# Tuning a nanobody against a bacterial toxin

The target was a toxin from a Gammaproteobacteria bacterium, possibly a single domain of it.

Target sequence: MPSYRLSPEAKKELLTIHAHTQYKWGIQQAQKYIDALEKKCEQLARSPHIGRERPEIKTGYRSITEGKHVIFYRVGDSGIEILRVLHGRMDIEHRMEQL

Starting nanobody, numbered sequentially along the chain: DVQLVESGGGLVQAGGSLGLSCAASGTLFNIIGMGWYRQAPGKQREMVATSLLGKFPDYADSAKGRFTISRDNAKNTVYLQMNSLKPEDTAVYYCNYEEAIGIGYYENYWGQGTQVTVSS

The predicted pose of the binder on its target:
Amino acid sequence: MPSYRLSPEAKKELLTIHAHTQYKWGIQQAQKYIDALEKKCEQLARSPHIGRERPEIKTGYRSITEGKHVIFYRVGDSGIEILRVLHGRMDIEHRMEQL
Amino acid sequence: DVQLVESGGGLVQAGGSLGLSCAASGTLFNIIGMGWYRQAPGKQREMVATSLLGKFPDYADSAKGRFTISRDNAKNTVYLQMNSLKPEDTAVYYCNYEEAIGIGYYENYWGQGTQVTVSS
Repeated sequence: MPSYRLSPEAKKELLTIHAHTQYKWGIQQAQKYIDALEKKCEQLARSPHIGRERPEIKTGYRSITEGKHVIFYRVGDSGIEILRVLHGRMDIEHRMEQL
Repeated sequence: DVQLVESGGGLVQAGGSLGLSCAASGTLFNIIGMGWYRQAPGKQREMVATSLLGKFPDYADSAKGRFTISRDNAKNTVYLQMNSLKPEDTAVYYCNYEEAIGIGYYENYWGQGTQVTVSS
């Protein structure tokens, strides 16, 4: 069974995304957006190669966009690890160095 | 005041199944996490399964493929279906709810625990 695991950083980022979306657009939109992010993570676990390789950040890292956010992940032996979920307008290279 | 009530524990033979449930009494407004933890005698409490924002299930390696976390949002109830049980799954199982009570402030609620015993 293909699976994914969230890093501690990705968990915190998802909580922030949910809280911000809820504040600006209400709980129904927050739930819908979080569901879309989860469904993308499930898709990545089934098909890990659909994301773009990101060797400029680190060998083995990949990313894929969902909505306004970019999901960064890597493929491990027993599934994928979701590393970060960052807004697409952020300085991604600086943020990823803080892993 | 919030109380968590676990149920479904008991004695089962290896290879068997148990379903645990945990219901919250009282009012929780912003539940961000729900989960199951276990503690065997002389060991540290360990995560078994968690759910973030009602999504994103995460499982300990020992539980993957055998255990399933699920929930009923309308009743603030979280479930753990445990299949293919092994003697090493013997432990007291605790449910945990995490509530956001402010920006960067979280409250954790724990149940009293329910014993699961898996015999050879």

All structures and outcomes here come from computational prediction and assessment of the interface, not from measurement.

## Round 1: Y59K and Y106W

Y59K in CDR2, together with Y106W in CDR3, was strongly disfavored by the calculation. Binder Y59 had made a backbone hydrogen bond to target R5, while binder Y106 only grazed target L15. The variant could not be docked reliably. A lysine beside an arginine may be repelled, but either mutation could have been responsible.

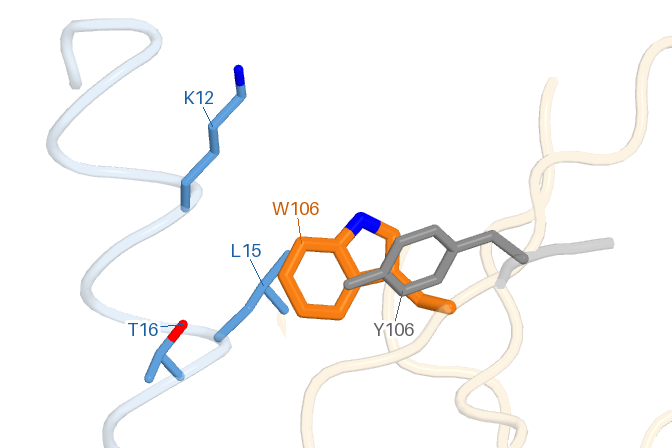
Y106W near target K12, L15 and T16, with the old side chain gray, the new one orange and target residues blue. Only one of the repeated predictions is pictured each time, with dashes for its possible hydrogen bonds; the description keeps to bonds found in a majority of the models.

## Round 2: F56N and Y59L

The CDR2 pair F56N and Y59L was predicted to bind far worse than the baseline. Binder F56 had lain against target Y4, L6, L14, I34, L37 and E38, with a backbone hydrogen bond to E38. A small polar amide is a poor substitute in such a greasy pocket, although no dependable pose emerged and Y59L may have contributed.

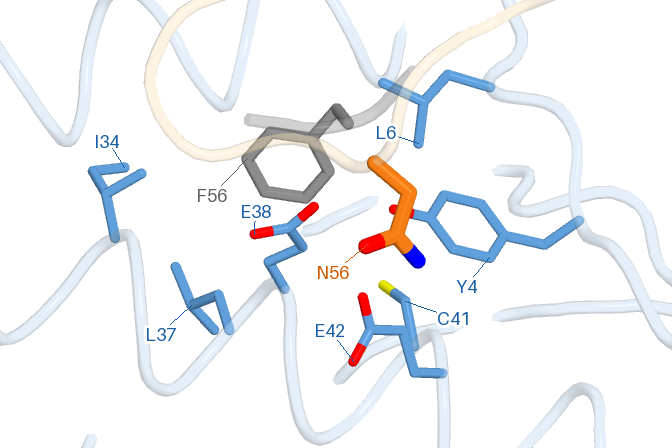
F56N, overlaid on the baseline pose, among target Y4, L6, I34, L37, E38 and C41.

## Round 3: F56Y

F56Y alone underperformed badly in silico. One added hydroxyl left the nanobody without a well-defined binding mode. The likely explanation is that the pocket lined by target L6, L14, I34 and L37 offered that polar group neither room nor a partner.

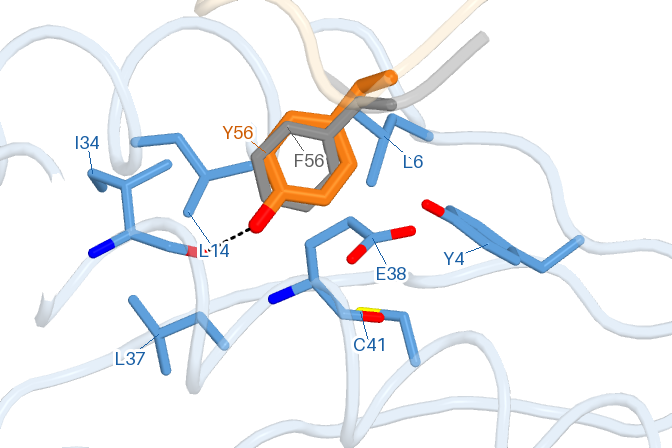
F56Y surrounded by target Y4, L6, L14, I34, L37, E38 and C41.

## Round 4: L52F and Y59F

Combining L52F and Y59F in CDR2 was computed to be unfavorable. Binder L52 had rested on target K11, L14 and L15, where a rigid ring might crowd the helix. Y59F removed only a hydroxyl and could in principle have kept the backbone bond to target R5, but the placement was too uncertain to tell.

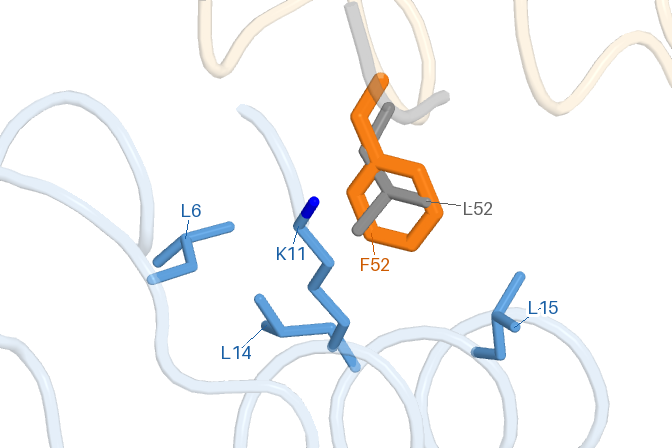
L52F beside target L6, K11, L14 and L15.

## Round 5: L53I and D58S

The calculation heavily disfavored L53I with D58S, both in CDR2. Binder L53 had nestled against target L15, H18 and I34, and binder D58 had formed salt bridges with target R5 and K11. Isoleucine branches closer to the backbone and serine has no charge, so both packing and electrostatics may have suffered. No trustworthy complex was obtained.

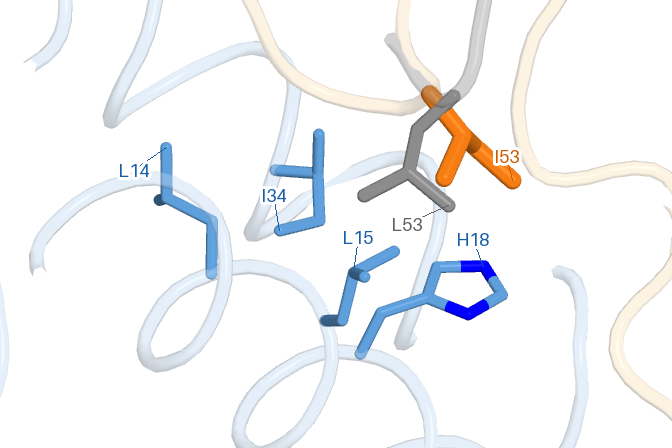
L53I, overlaid on the baseline pose, near target L14, L15, H18 and I34.

## Round 6: L52F and Y59L

L52F, now accompanied by Y59L, was predicted to bind worse. The pose was again unresolved. This repeated result was consistent with a ring being too bulky against target K11, L14 and L15, but both L52F variants also replaced binder Y59, so the cause stayed open.

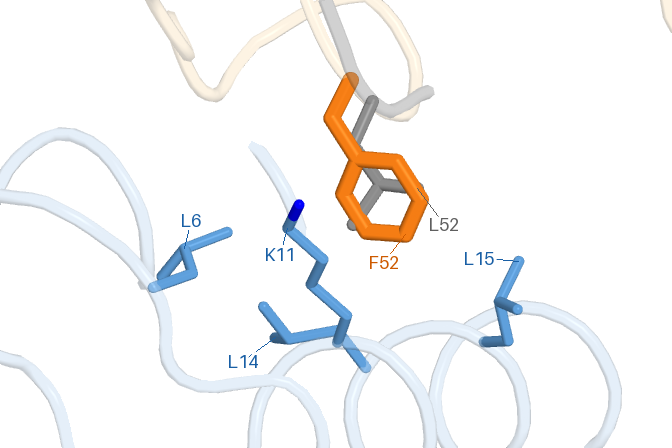
L52F facing target L6, K11, L14 and L15.

## Round 7: K55S and I103Y

K55S in CDR2 plus I103Y in CDR3 outperformed the baseline in silico, and both were carried forward. Binder K55 had formed a salt bridge with target D35. The serine hydrogen-bonded to it instead and still touched target E38. Neither residue at binder position 103 made a stable contact.

Binder L53 gained packing on target L14 and a backbone hydrogen bond to target Q31. Meanwhile binder L52 lost target L15, binder F56 lost its backbone bond to target E38, and binder D58 lost its salt bridge to target K11. The shorter side chain may have let CDR2 reseat, though neither mutation was tested alone.

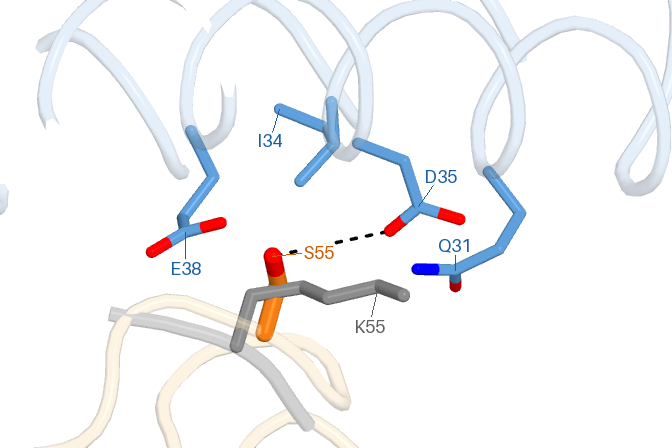
K55S next to target Q31, I34, D35 and E38.

## Round 8: L53I and S55T

L53I with S55T was computed to be highly unfavorable. Both put a beta-branched residue into CDR2, where binder L53 had fitted against target L14, L15, H18 and I34 and binder S55 had bonded to target D35. No convincing pose remained. With L53I in a second poor variant, side-chain shape seemed to matter here beyond simple hydrophobicity.

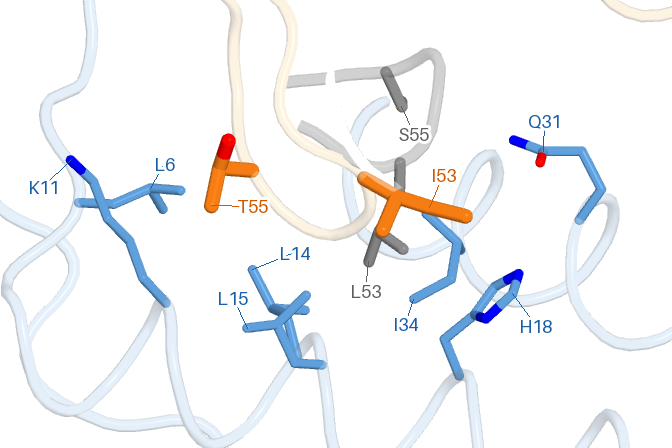
L53I and S55T, overlaid on the baseline pose, with target L14, L15, H18, Q31 and I34.

## Round 9: P57T and A100R

P57T in CDR2 and A100R in CDR3 were favored by the calculation and joined the baseline. Binder P57 had leaned on target E38, whereas the threonine made a backbone hydrogen bond to target Y4. Unlike proline, threonine has an amide hydrogen, which may suit it to pairing with a strand.

Binder A100 had made no lasting contact. The long arginine reached the target helix, hydrogen-bonding to H18, Q22 and the backbone of L15 while lying against A19. Binder D58 also recovered its salt bridge to target K11. Either mutation, or both, could explain the gain.

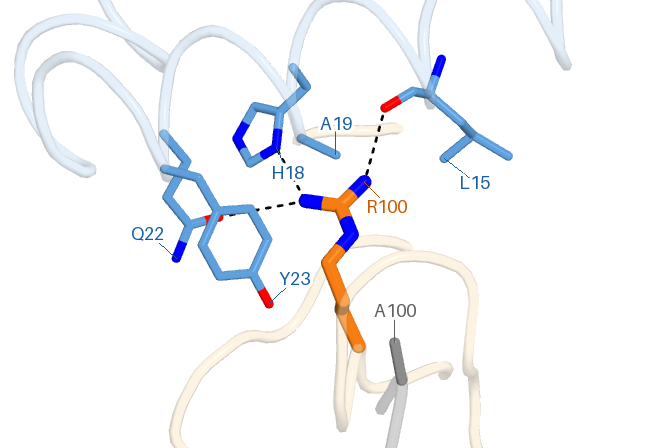
A100R alongside target L15, H18, A19, Q22 and Y23.

## Round 10: N30S and S55P

N30S in CDR1, paired with S55P, underperformed in silico. Binder N30 had hydrogen-bonded to target Q22, which the shorter serine scarcely reached. The proline touched target I34 and E38 but had no hydroxyl for target D35, and binder F56 slipped off target C41. The two lost hydrogen bonds were a plausible cause.

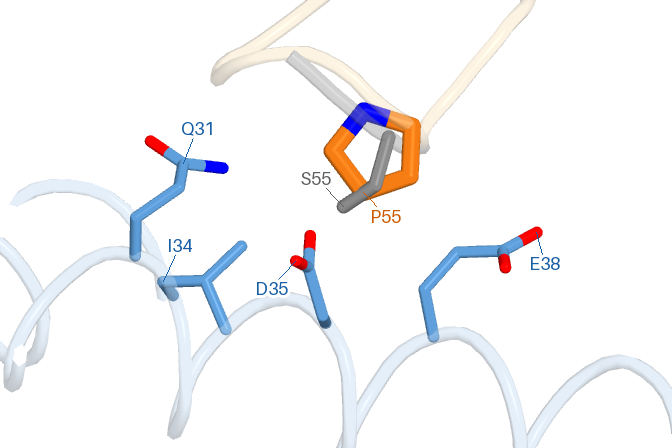
S55P near target Q31, I34, D35 and E38.

## Round 11: L53T and S55R

With L53T and S55R, the nanobody was predicted to bind much worse, and its position on the target became uncertain. Threonine probably covered the nonpolar patch at target L14, L15 and I34 less well than leucine. Arginine might have been expected to suit target D35 and E38, but any such benefit did not rescue the pair.

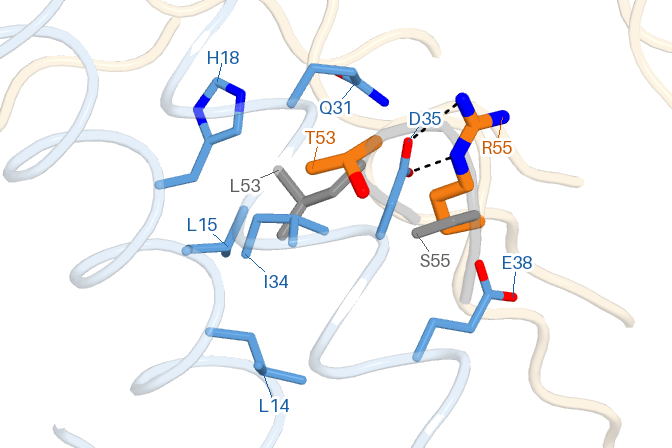
L53T and S55R with target L14, L15, H18, Q31, I34, D35 and E38.

## Round 12: L53F and Y103H

L53F together with Y103H was disfavored by the calculation. The phenylalanine kept all the leucine's partners. By now binder Y103 lay against target A19 and Y23, with a backbone hydrogen bond to Y23, and histidine held none of this. That pointed toward the smaller, more polar ring in CDR3, without clearing L53F.

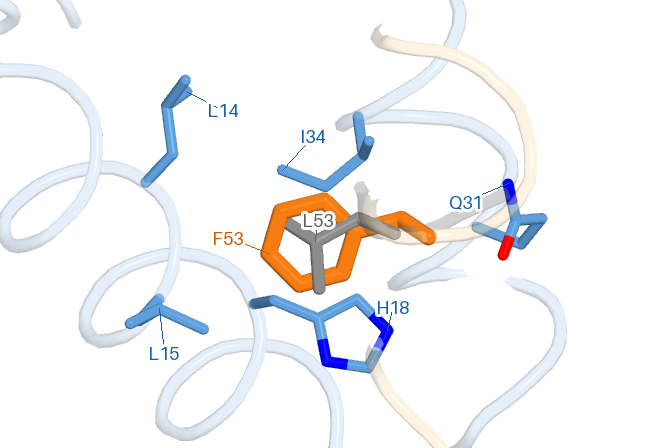
L53F against target L14, L15, H18, Q31 and I34.

## Round 13: T57S and D58N

T57S and D58N in CDR2 were computed to be about neutral and were not kept. Serine preserved the bond to target Y4, as expected for a main-chain interaction. Asparagine gave up the salt bridge to target K11 and rested on target R5, suggesting that the charge at binder position 58 was dispensable in this setting.

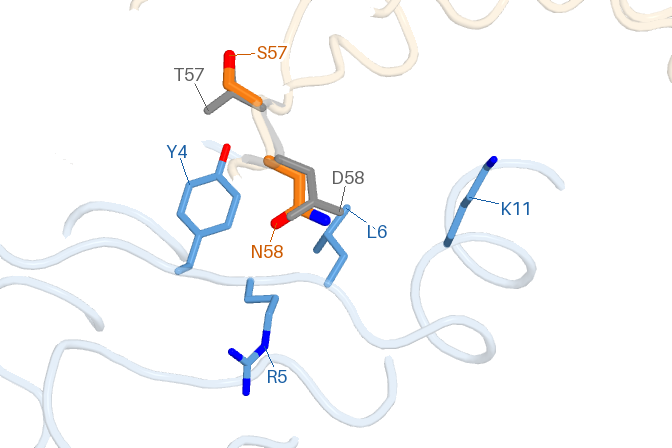
T57S and D58N beside target Y4, R5, L6 and K11.

## Round 14: G54D

G54D in CDR2 was predicted to bind worse. The glycine had only brushed target Q31, and the aspartate brushed Q31 and D35. Binder L52 and Y106 actually gained packing on target L15, so the contacts gave no clear explanation. Repulsion from target D35 or loss of glycine's backbone freedom may have been the cost.

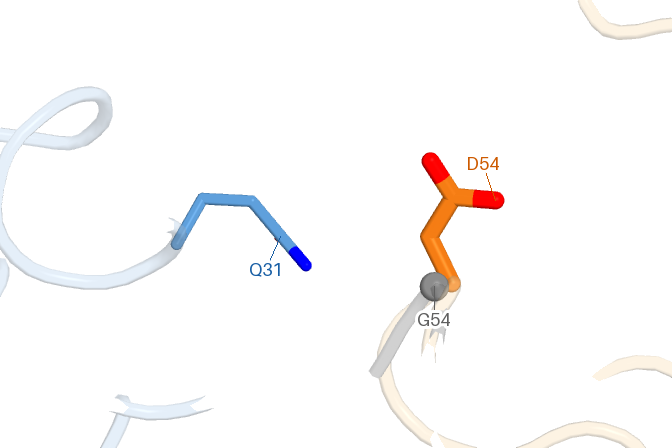
G54D close to target Q31.

## Round 15: N30Q and F56L

The combination of N30Q and F56L proved unfavorable in the computation. Glutamine maintained the hydrogen bond to target Q22, and binder L52 picked up target L15. The leucine at 56, however, reached only target L14, I34 and E38, abandoning Y4, L6, L37 and C41. It appeared too small to fill the pocket.

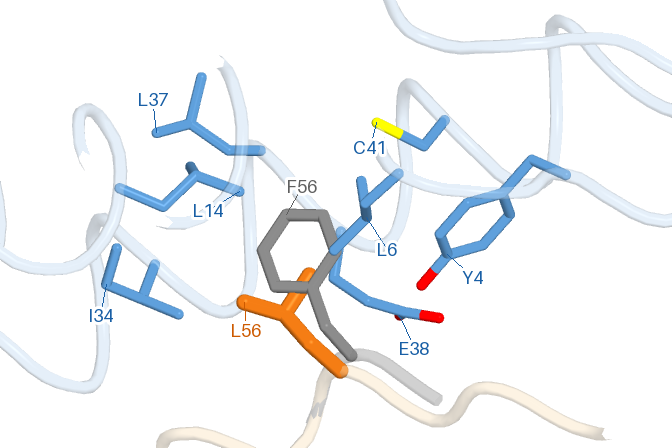
F56L among target Y4, L6, L14, I34, L37, E38 and C41.

## Round 16: N30Q

On its own, N30Q outperformed the baseline in silico and was retained. Both amides hydrogen-bonded to target Q22, so the extra methylene may simply have allowed a more comfortable geometry. This result also implicated F56L in the previous round's loss.

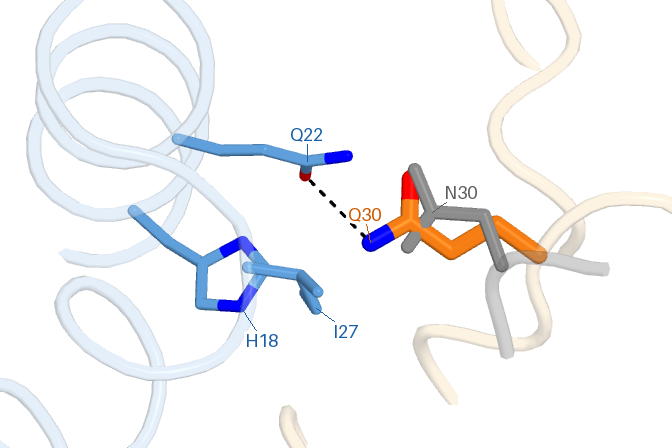
N30Q with target H18, Q22 and I27.

## Round 17: I31V and G104L

I31V in CDR1 and G104L in CDR3 were predicted to bind better, and the pair became part of the baseline. Binder position 31 made no persistent contact before or after. The leucine lightly touched target T16 and A19, which glycine had not. A little added nonpolar cover may have helped, but such faint contacts explained little.

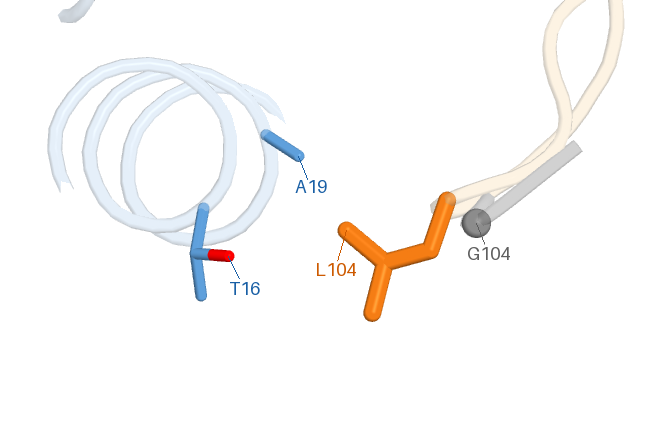
G104L near target T16 and A19.

## Round 18: F29S and I32V

The calculation favored the CDR1 pair F29S and I32V, and both were adopted. Binder position 29 had no steady partner in either form, and valine sat on target L15 as isoleucine had. Binder L52 gained packing on target L14, and binder Y106 on target L15. Slimming CDR1 perhaps let its neighbors settle closer.

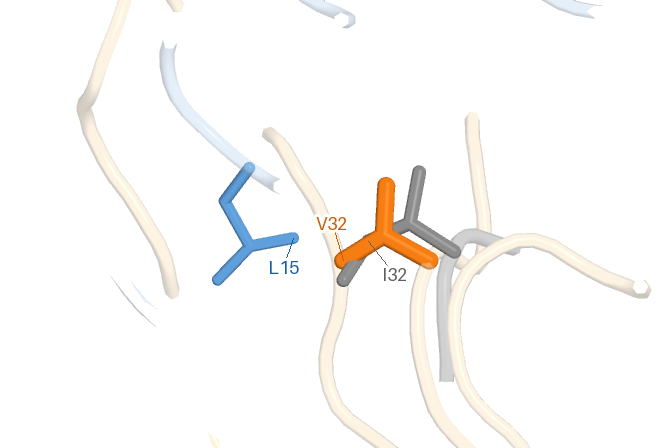
I32V against target L15.

## Round 19: F56I

F56I underperformed the baseline by a wide margin in silico. Isoleucine kept only target I34 and E38, losing Y4, L6, L14, L37 and C41. The disruption spread along CDR2: L52 left target L14, S55 left target E38, and T57 lost its bond to target Y4. The phenyl ring thus seemed to anchor the whole loop.

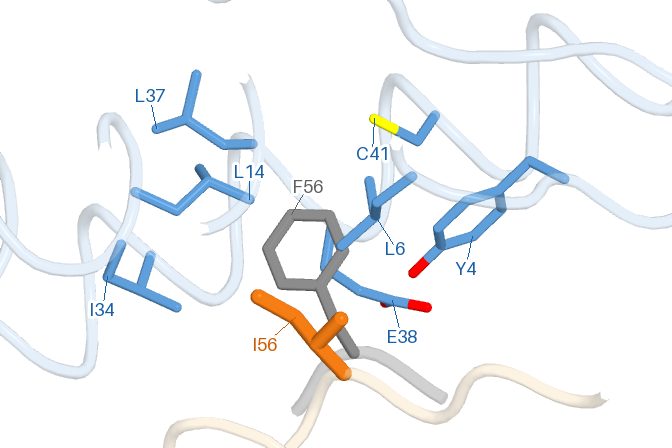
F56I amid target Y4, L6, L14, I34, L37, E38 and C41.

## The final design

The best design came from round 18 and carried F29S, N30Q, I31V, I32V, K55S, P57T, A100R, I103Y and G104L. It was predicted to bind far better than the start, with a confidently modelled interface.

Final sequence: DVQLVESGGGLVQAGGSLGLSCAASGTLSQVVGMGWYRQAPGKQREMVATSLLGSFTDYADSAKGRFTISRDNAKNTVYLQMNSLKPEDTAVYYCNYEERIGYLYYENYWGQGTQVTVSS

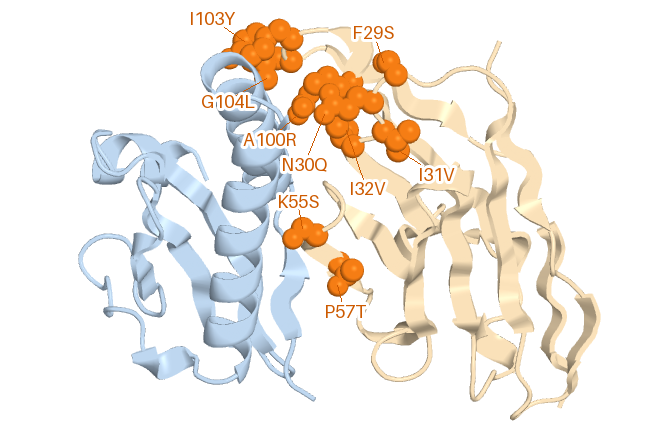
The final complex, with the target pale blue, the binder pale orange and side chains that differ from the start as orange spheres.

## What this target wants

Above all, the predictions favor phenylalanine at binder position 56, filling the pocket of target Y4, L6, L14, I34, L37, E38 and C41. Beside it, they favor leucines at 52 and 53 over target L14 and L15, glycine at 54, and a small hydroxyl at 55 for target D35. Binder residues 57 to 59 follow the target strand through backbone hydrogen bonds, while binder D58 and framework D61 complement target R5.

Along the target helix from L15 to Y23, the favored design offers Q30 to target Q22 and R100 to target H18 and Q22. Its V32, Y103, L104 and Y106 supply nonpolar cover.

The calculations argue against polar or aliphatic replacements for binder F56, even tyrosine, and against aspartate at 54. They also disfavored every variant that altered binder L52, L53 or Y59, although those mutations always came in pairs, so that warning is less certain.